Nanobody design against RsfS

The target is the ribosomal silencing factor RsfS from Gammaproteobacteria: MNSEQLLELVTTALEDIKAQNIRTIDVRGKTTLADYMVIASGTSGRHVQSAAESVALEAKKAGIQPLGVEGQESQEWVLVDLNDVIVHVMLPETRDFYNLEKLWLAEEAADTEKAAPEDPSLERVRRLRG

The starting nanobody, numbered sequentially along its chain: QVQLQESGGGLVQAGGSLRLSCAASERDAMILAMGWFRQAPGREREFLAQIRWFEDSTYYAESVKDRTTISRDNAKNTVYLEMNNLNADDTGIYFCAALAVVRGSKLKPGVYWGQGTQVTVSS

The predicted pose of the binder on its target:
């Protein structure tokens, strides 16, 4: 299956589950990670989760094993990594936060896990402990 | 992997301008947005400007929007910050940041920071 066929599979799955504001972005030549990025909104946290699950399920049925599904617990932003296509399903307000200073600061402040860099004053010197 | 390197800092005369660059390198990652922040001595980090990478749309902090421009080079993973009419209050460490998806992460997109570049405005 080529990346255009995978893209159509993804967008069809999102349409069937009634995801909103589906947007496809061709990222070839802009990143080496994938060929397409697909962004969609769910109307609720459950809908976000269900739409991401539907995408992952339809990909598996077509013989494409997802490389990862991230953020399932949050239900605010779920990522489905299909290698050539990366799918983001978000609540509308989370999608709006993507554009605002609040996302940059709130994401850092809310991160109590050690998966992301800490504040920039500490990042200037390689952090050896928390 | 996302690594950011700021450049273009240094000593500037009051009333002058600054132009900072931030070169991004990424491996197994996709940058969704880049932004500029600064931190003056004894103060909290302050947001200045951001640009969404694929939509090429900009947003500025109200306090600096009339004298600040964020831009990027379409052919490079490089973002720029220009700020005019500098004064002593603009002295600080200027940081580039990226919001990016890194393959293999257990969390949703994360924020990655550069090491910062010092800007000092002489009065």
């Amino acid at each position: 299956m080529n990346s255009e066929q995978l893209l159509e599979l993804v967008t069809t799955a999102l349409e069937d589950i009634k995801a909103q504001n589906i947007r496809t972005i061709d990222v070839r030549g802009k990143t080496t990670l994938a060929d397409y990025m697909v962004i969609a909104s769910g109307t609720s946290g459950r809908h976000v989760q269900s739409a991401a699950e539907s995408v992952a399920l339809e990909a598996k049925k077509a013989g494409i094993q997802p490389l990862g599904v991230e953020g399932q617990e949050s239900q605010e932003w779920v990522l489905v990594d299909l290698n050539d296509v990366i799918v983001h399903v978000m609540l509308p307000e989370t999608r709006d936060f993507y554009n605002l200073e609040k996302l940059w600061l709130a994401e850092e402040a809310a991160d109590t896990e050690k998966a992301a860099p800490e504040d920039p004053s500490l990042e200037r010197v390689r952090r050896l402990r928390g | 992997q996302v690594q950011l390197q700021e450049s273009g800092g240094g000593l500037v005369q009051a009333g002058g301008s600054l132009r900072l660059s931030c070169a991004a390198s990424e491996r197994d990652a996709m940058i969704l947005a880049m932004g500029w922040f600064r931190q003056a001595p004894g103060r909290e980090r302050e947001f200045l400007a951001q640009i969404r990478w694929f939509e090429d749309s900009t947003y500025y902090a109200e306090s600096v929007k009339d004298r600040t421009t964020i831009s990027r080079d379409n052919a490079k993973n490089t973002v720029y910050l220009e700020m005019n009419n500098l004064n002593a209050d603009d002295t600080g460490i200027y940081f580039c940041a990226a919001l990016a998806v890194v393959r293999g992460s257990k969390l949703k997109p994360g924020v990655y920071w550069g090491q910062g570049t010092q800007v000092t405005v002489s009065s």

All structures and binding outcomes here are computer predictions, not measurements.

Round 1. What does A29M+P109L do to the starting design? In CDR1, the binder's A29 hydrogen-bonds through its backbone to target T31; in CDR3, P109 rests on target W77. Result: The pair is predicted to be advantageous and becomes the reference. Both contacts persist, and the binder moves so that its D28 hydrogen-bonds to target T32. Leucine may suit the tryptophan ring better, though neither change is tested alone.

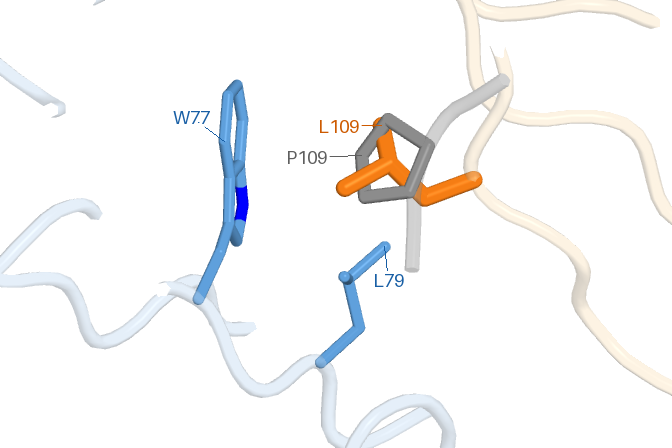
P109L beside target W77 and L79, with the old side chain gray, the new one orange and target residues blue. Each close-up shows one of several predicted models, with close polar atoms joined by dashes; a bond that most other predictions lack is treated as absent in the text.

Round 2. What follows from D28N+M29A+L107I? Binder D28 and the backbone of M29 bond to target T32 and T31, while L107 in CDR3 lies against target L79, D81 and I86. Result: Predicted to be advantageous, this set is carried forward as the reference. N28 loses its bond and I107 leaves L79, but binder M30 gains target V27 and T31, and binder R103 bonds to the target's N83 backbone. Reseating the loops may explain the gain. Restoring alanine keeps the T31 bond, suggesting that methionine at 29 is dispensable.

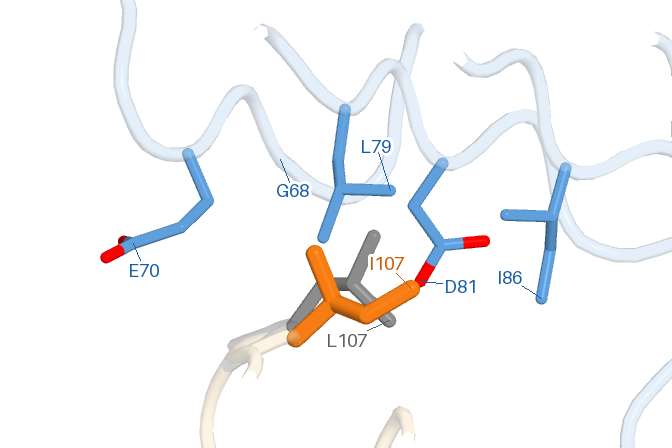
L107I with target G68, E70, L79, D81 and I86.

Round 3. How does L32K+I107K+L109N fare? These binder residues cover strands of the target: L32 meets M37, W77 and H88, I107 meets D81 and I86, and L109 meets W77. Result: The prediction is severely damaging. K32 loses W77 and K107 trades its contacts for a salt bridge with target E107, while N109 stays on W77. Placing a charge against the largely nonpolar patch at 32 is one plausible cost.

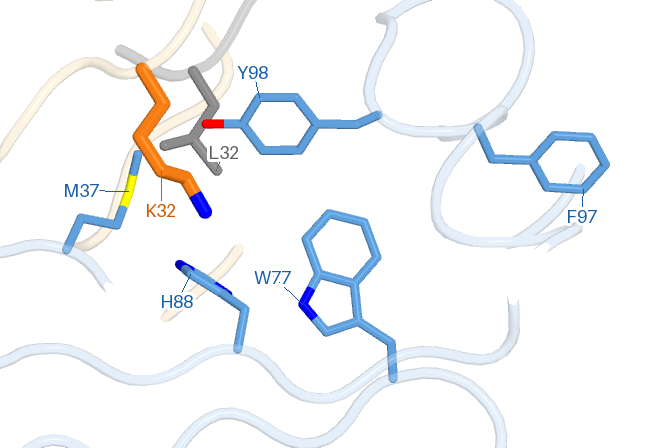
L32K with target M37, W77, H88, F97 and Y98.

Round 4. What happens with F54V+E55T in CDR2? Binder F54 nestles among target I25, V27, K30 and M37, and E55 forms a salt bridge with target R23. Result: This is predicted to be highly damaging, and no reliable binding arrangement emerges. Losing both a broad ring and a complementary charge probably leaves the loop little to hold.

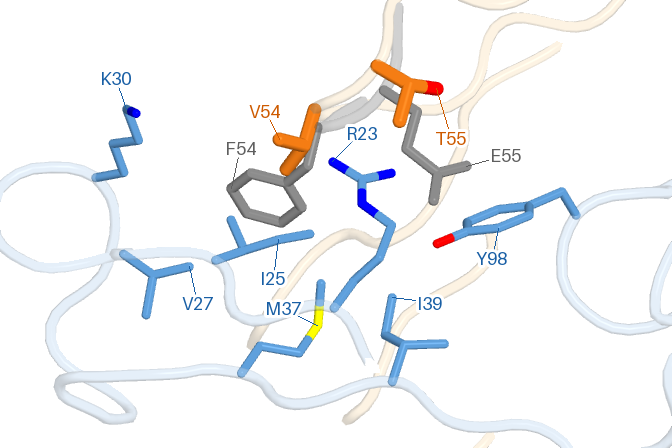
F54V+E55T laid onto the reference pose, near target R23, I25, V27, K30 and M37.

Round 5. And M30I+F54V? Binder M30 spans target V27, T31, L33 and M37, next to the patch under F54. Result: Again the changes are predicted to be very damaging. I30 keeps methionine's partners, whereas V54 gives up V27, K30 and M37, touching I25 and I39 and making a backbone hydrogen bond with R23. Since F54V also features in round 4, the missing ring is the likelier cause.

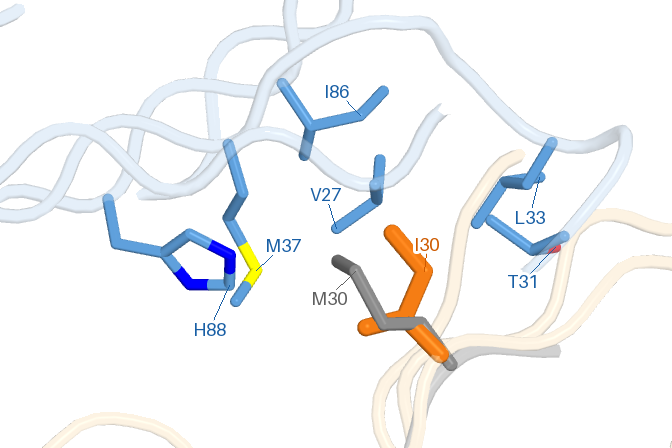
M30I with target V27, T31, L33, M37, I86 and H88.

Round 6. What comes of R52Y+A97P+R103I? Binder R52 and A97 have no lasting target partners in the reference. R103 lies against target L33, bonds to the L33 and N83 backbones, and pairs with the charge of D81. Result: The trio is predicted to be strongly damaging. Y52 bonds to the target's R95 backbone and P97 reaches W104, but I103 retains only nonpolar contact with L33. Isoleucine cannot supply arginine's polar network, which likely outweighs these gains.

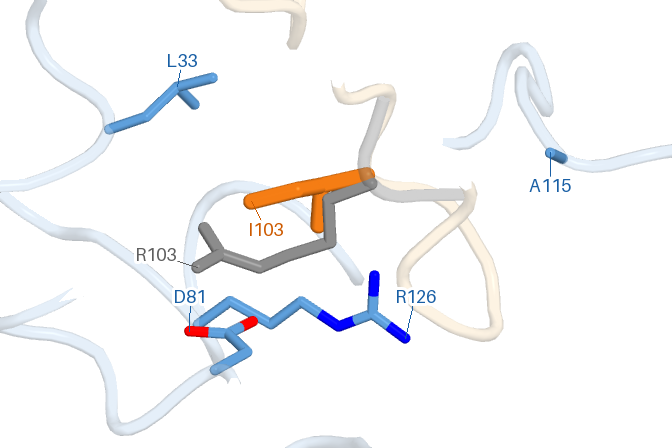
R103I, with the old binder laid onto the new pose, near target L33, D81, A115 and R126.

Round 7. What is the effect of G35I+L109F? Binder G35 in CDR1 makes no consistent contact, and L109 sits against target W77. Result: A heavily damaging effect is predicted. I35 just grazes target L100, and F109 covers W77 and L79. The binder repositions, parting its F47 from target E101 and its R103 from the N83 backbone. Added bulk may be responsible, but the contacts do not settle it.

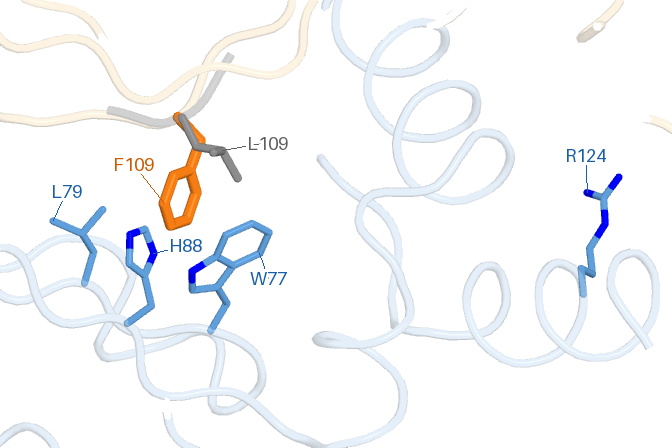
L109F with target W77, L79, H88 and R124.

Round 8. Where does M30A+L32N+R52L+Y59W lead? Binder M30 and L32 cover the surface around target M37; in CDR2, R52 is unengaged and Y59 brushes target E101. Result: The combination is predicted to be damaging. A30 keeps only T31, and N32 hardly reaches leucine's former partners. L52 and W59 find target L100 and F97, apparently too little to replace CDR1's hydrophobic cover.

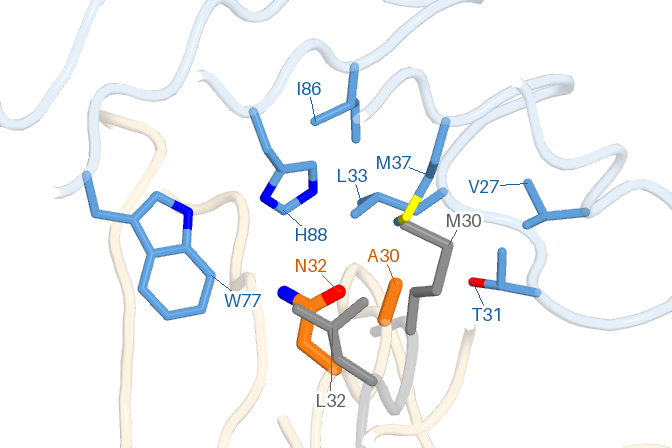
M30A+L32N with target V27, T31, L33, M37, W77 and H88.

Round 9. How about F54Y+I107P+K108P+L109A? Binder F54 occupies the target's I25 and M37 patch, I107 meets D81 and I86, K108 skims E70 and L79, and L109 meets W77. Result: Together these are predicted to be damaging. Y54 holds V27 and K30 but loses I25 and M37. P107 meets the target's C-terminal tail instead, P108 touches E70, and A109 remains at W77. The added hydroxyl may fit poorly, or adjacent prolines may distort CDR3.

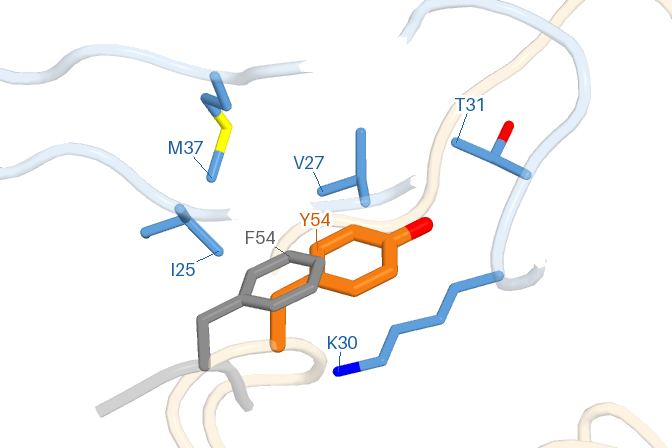
F54Y with target I25, V27, K30, T31 and M37.

Round 10. What does A33P+E55Q+Y59R+L109I bring? Binder A33 in CDR1 has no stable partner, E55 pairs with target R23, Y59 brushes E101, and L109 touches W77. Result: The predicted effect is damaging. P33 reaches target Y98, R59 forms a salt bridge with E101, and I109 adds L79. However, neutral Q55 scarcely meets R23, and binder L32 leaves W77 and H88. Those losses plausibly dominate.

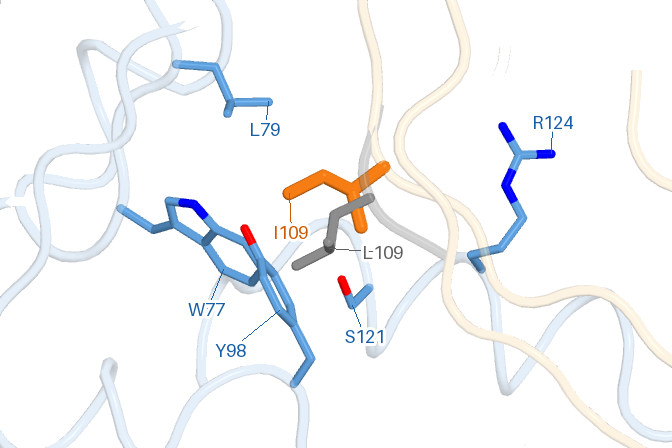
L109I with target W77, L79, Y98, S121 and R124.

Round 11. What happens under L32F+E55K+R103E? Binder L32 lies on target M37, W77 and H88, while E55 and R103 form salt bridges with target R23 and D81. Result: These changes are predicted to be severely damaging, leaving no trustworthy model of the complex. Each charge reversal would set like charges face to face, a likely cause that obscures any effect of F32.

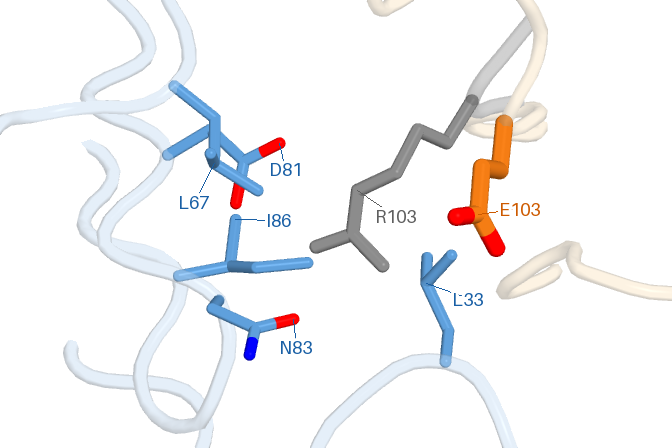
R103E laid onto the reference pose, near target L33, L67, D81, N83 and I86.

Round 12. How does E55D+A97Y+L99I turn out? Binder E55 pairs with target R23; in CDR3, A97 is unengaged and L99 rests against target W77 and L103. Result: The set is predicted to be very damaging, and the binder cannot be placed with confidence. Aspartate's shorter reach, tyrosine's bulk or isoleucine's branching could each contribute, but there are no contacts to distinguish them.

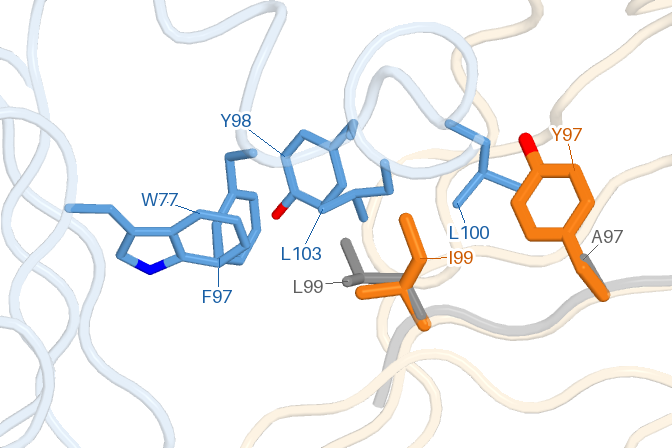
L99I+A97Y laid onto the reference pose, near target W77, F97, Y98, L100 and L103.

Round 13. What about M30L+R52F+V101I+K108P? Binder M30 spans target V27, T31, L33 and M37, and R52 is free. In CDR3, V101 meets target L33 and L79, and K108 skims E70 and L79. Result: The outcome is predicted to be strongly damaging. F52 gains target F97 and L100, I101 exchanges L33 for I86, and P108 touches E70. L30 keeps only T31, and binder A29 loses its backbone bond, suggesting that CDR1 has come partly unseated.

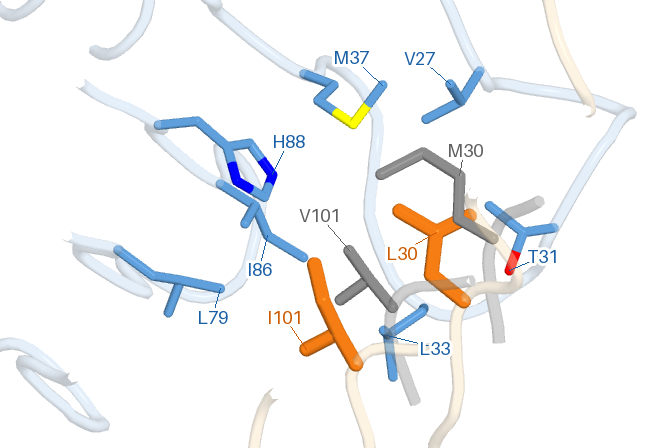
M30L+V101I with target V27, T31, L33, M37, L79 and I86.

Round 14. What follows from R52K+S57T+K106G+L109R? Binder R52 and S57 in CDR2 and K106 in CDR3 lack lasting partners, while L109 lies against target W77. Result: This set is predicted to be advantageous and becomes the reference. R109 keeps W77 and adds a salt bridge with target E70. K52 bonds to the R95 backbone, G106 brushes L67, T57 stays free, and binder I107 gains G68 and V69. Arginine's long stem and charged tip plausibly suit a ring beside an acid, though no change is isolated.

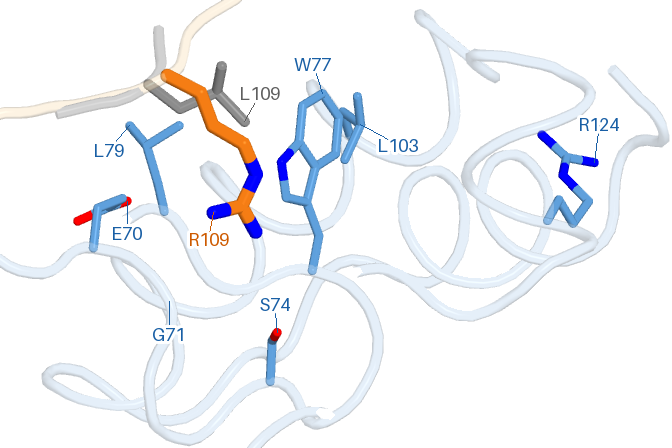
L109R with target E70, G71, S74, W77, L79 and L103.

Round 15. What does L32G+E55R+V111P do? Binder L32 covers target M37, W77 and H88, E55 pairs with R23, and V111 in CDR3 touches W104. Result: It is predicted to be damaging. The binder adopts another orientation, with R55 at target A106 and E107, P111 at Y98 and V125, and G32 faintly touching L103 and W104. Removing leucine's side chain and opposing R23's charge probably disfavor the earlier fit.

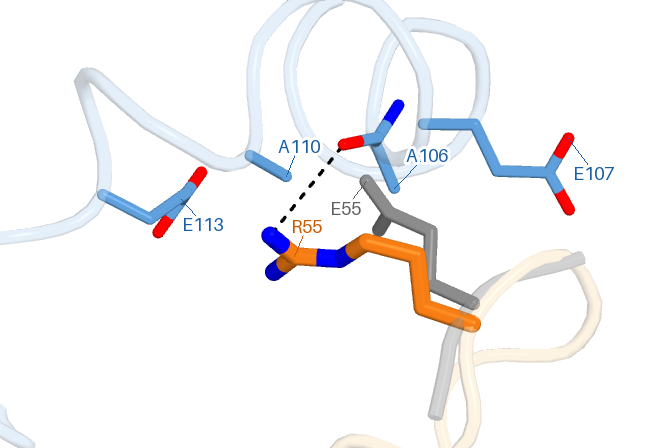
E55R, with the old binder laid onto the new pose, near target A106, E107, A110 and E113.

The best design comes from round 14 and differs from the start by D28N+R52K+S57T+K106G+L107I+P109R. It is predicted to bind far better, with moderate confidence in the modelled interface.

Its sequence: QVQLQESGGGLVQAGGSLRLSCAASERNAMILAMGWFRQAPGREREFLAQIKWFEDTTYYAESVKDRTTISRDNAKNTVYLEMNNLNADDTGIYFCAALAVVRGSGIKRGVYWGQGTQVTVSS

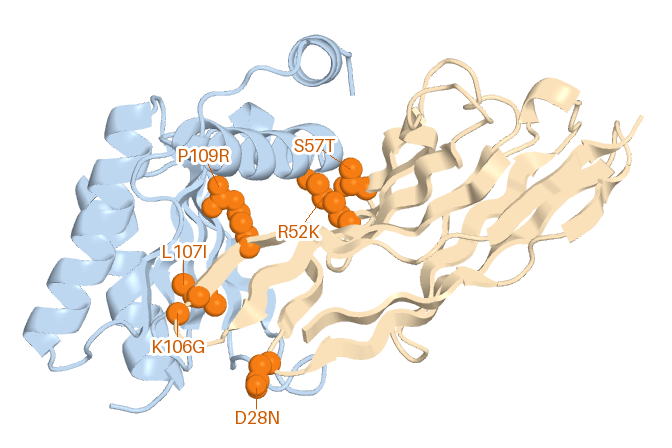
The final complex, with the target pale blue, the binder pale orange and side chains that differ from the start as orange spheres.

What does RsfS want from a binder? The predictions favor hydrophobic cover around target M37 and W77: methionine at binder position 30, leucine at 32 and phenylalanine at 54, with L99 and V101 extending it toward target L103 and L79. Around this they favor matched charges, with binder E55 facing target R23, R103 facing D81 and nearby backbone, and R109 lying across W77 toward E70. Binder A29 supplies a backbone bond to target T31, and I107 lies along the strand at target G68 and V69.

They disfavor shrinking or adding polarity to the hydrophobic side chains at 30, 32 and 54, and removing or reversing the charges at 55 and 103. New contacts elsewhere do not appear to make up for such losses. Because every round combines changes, each single-position preference remains an inference.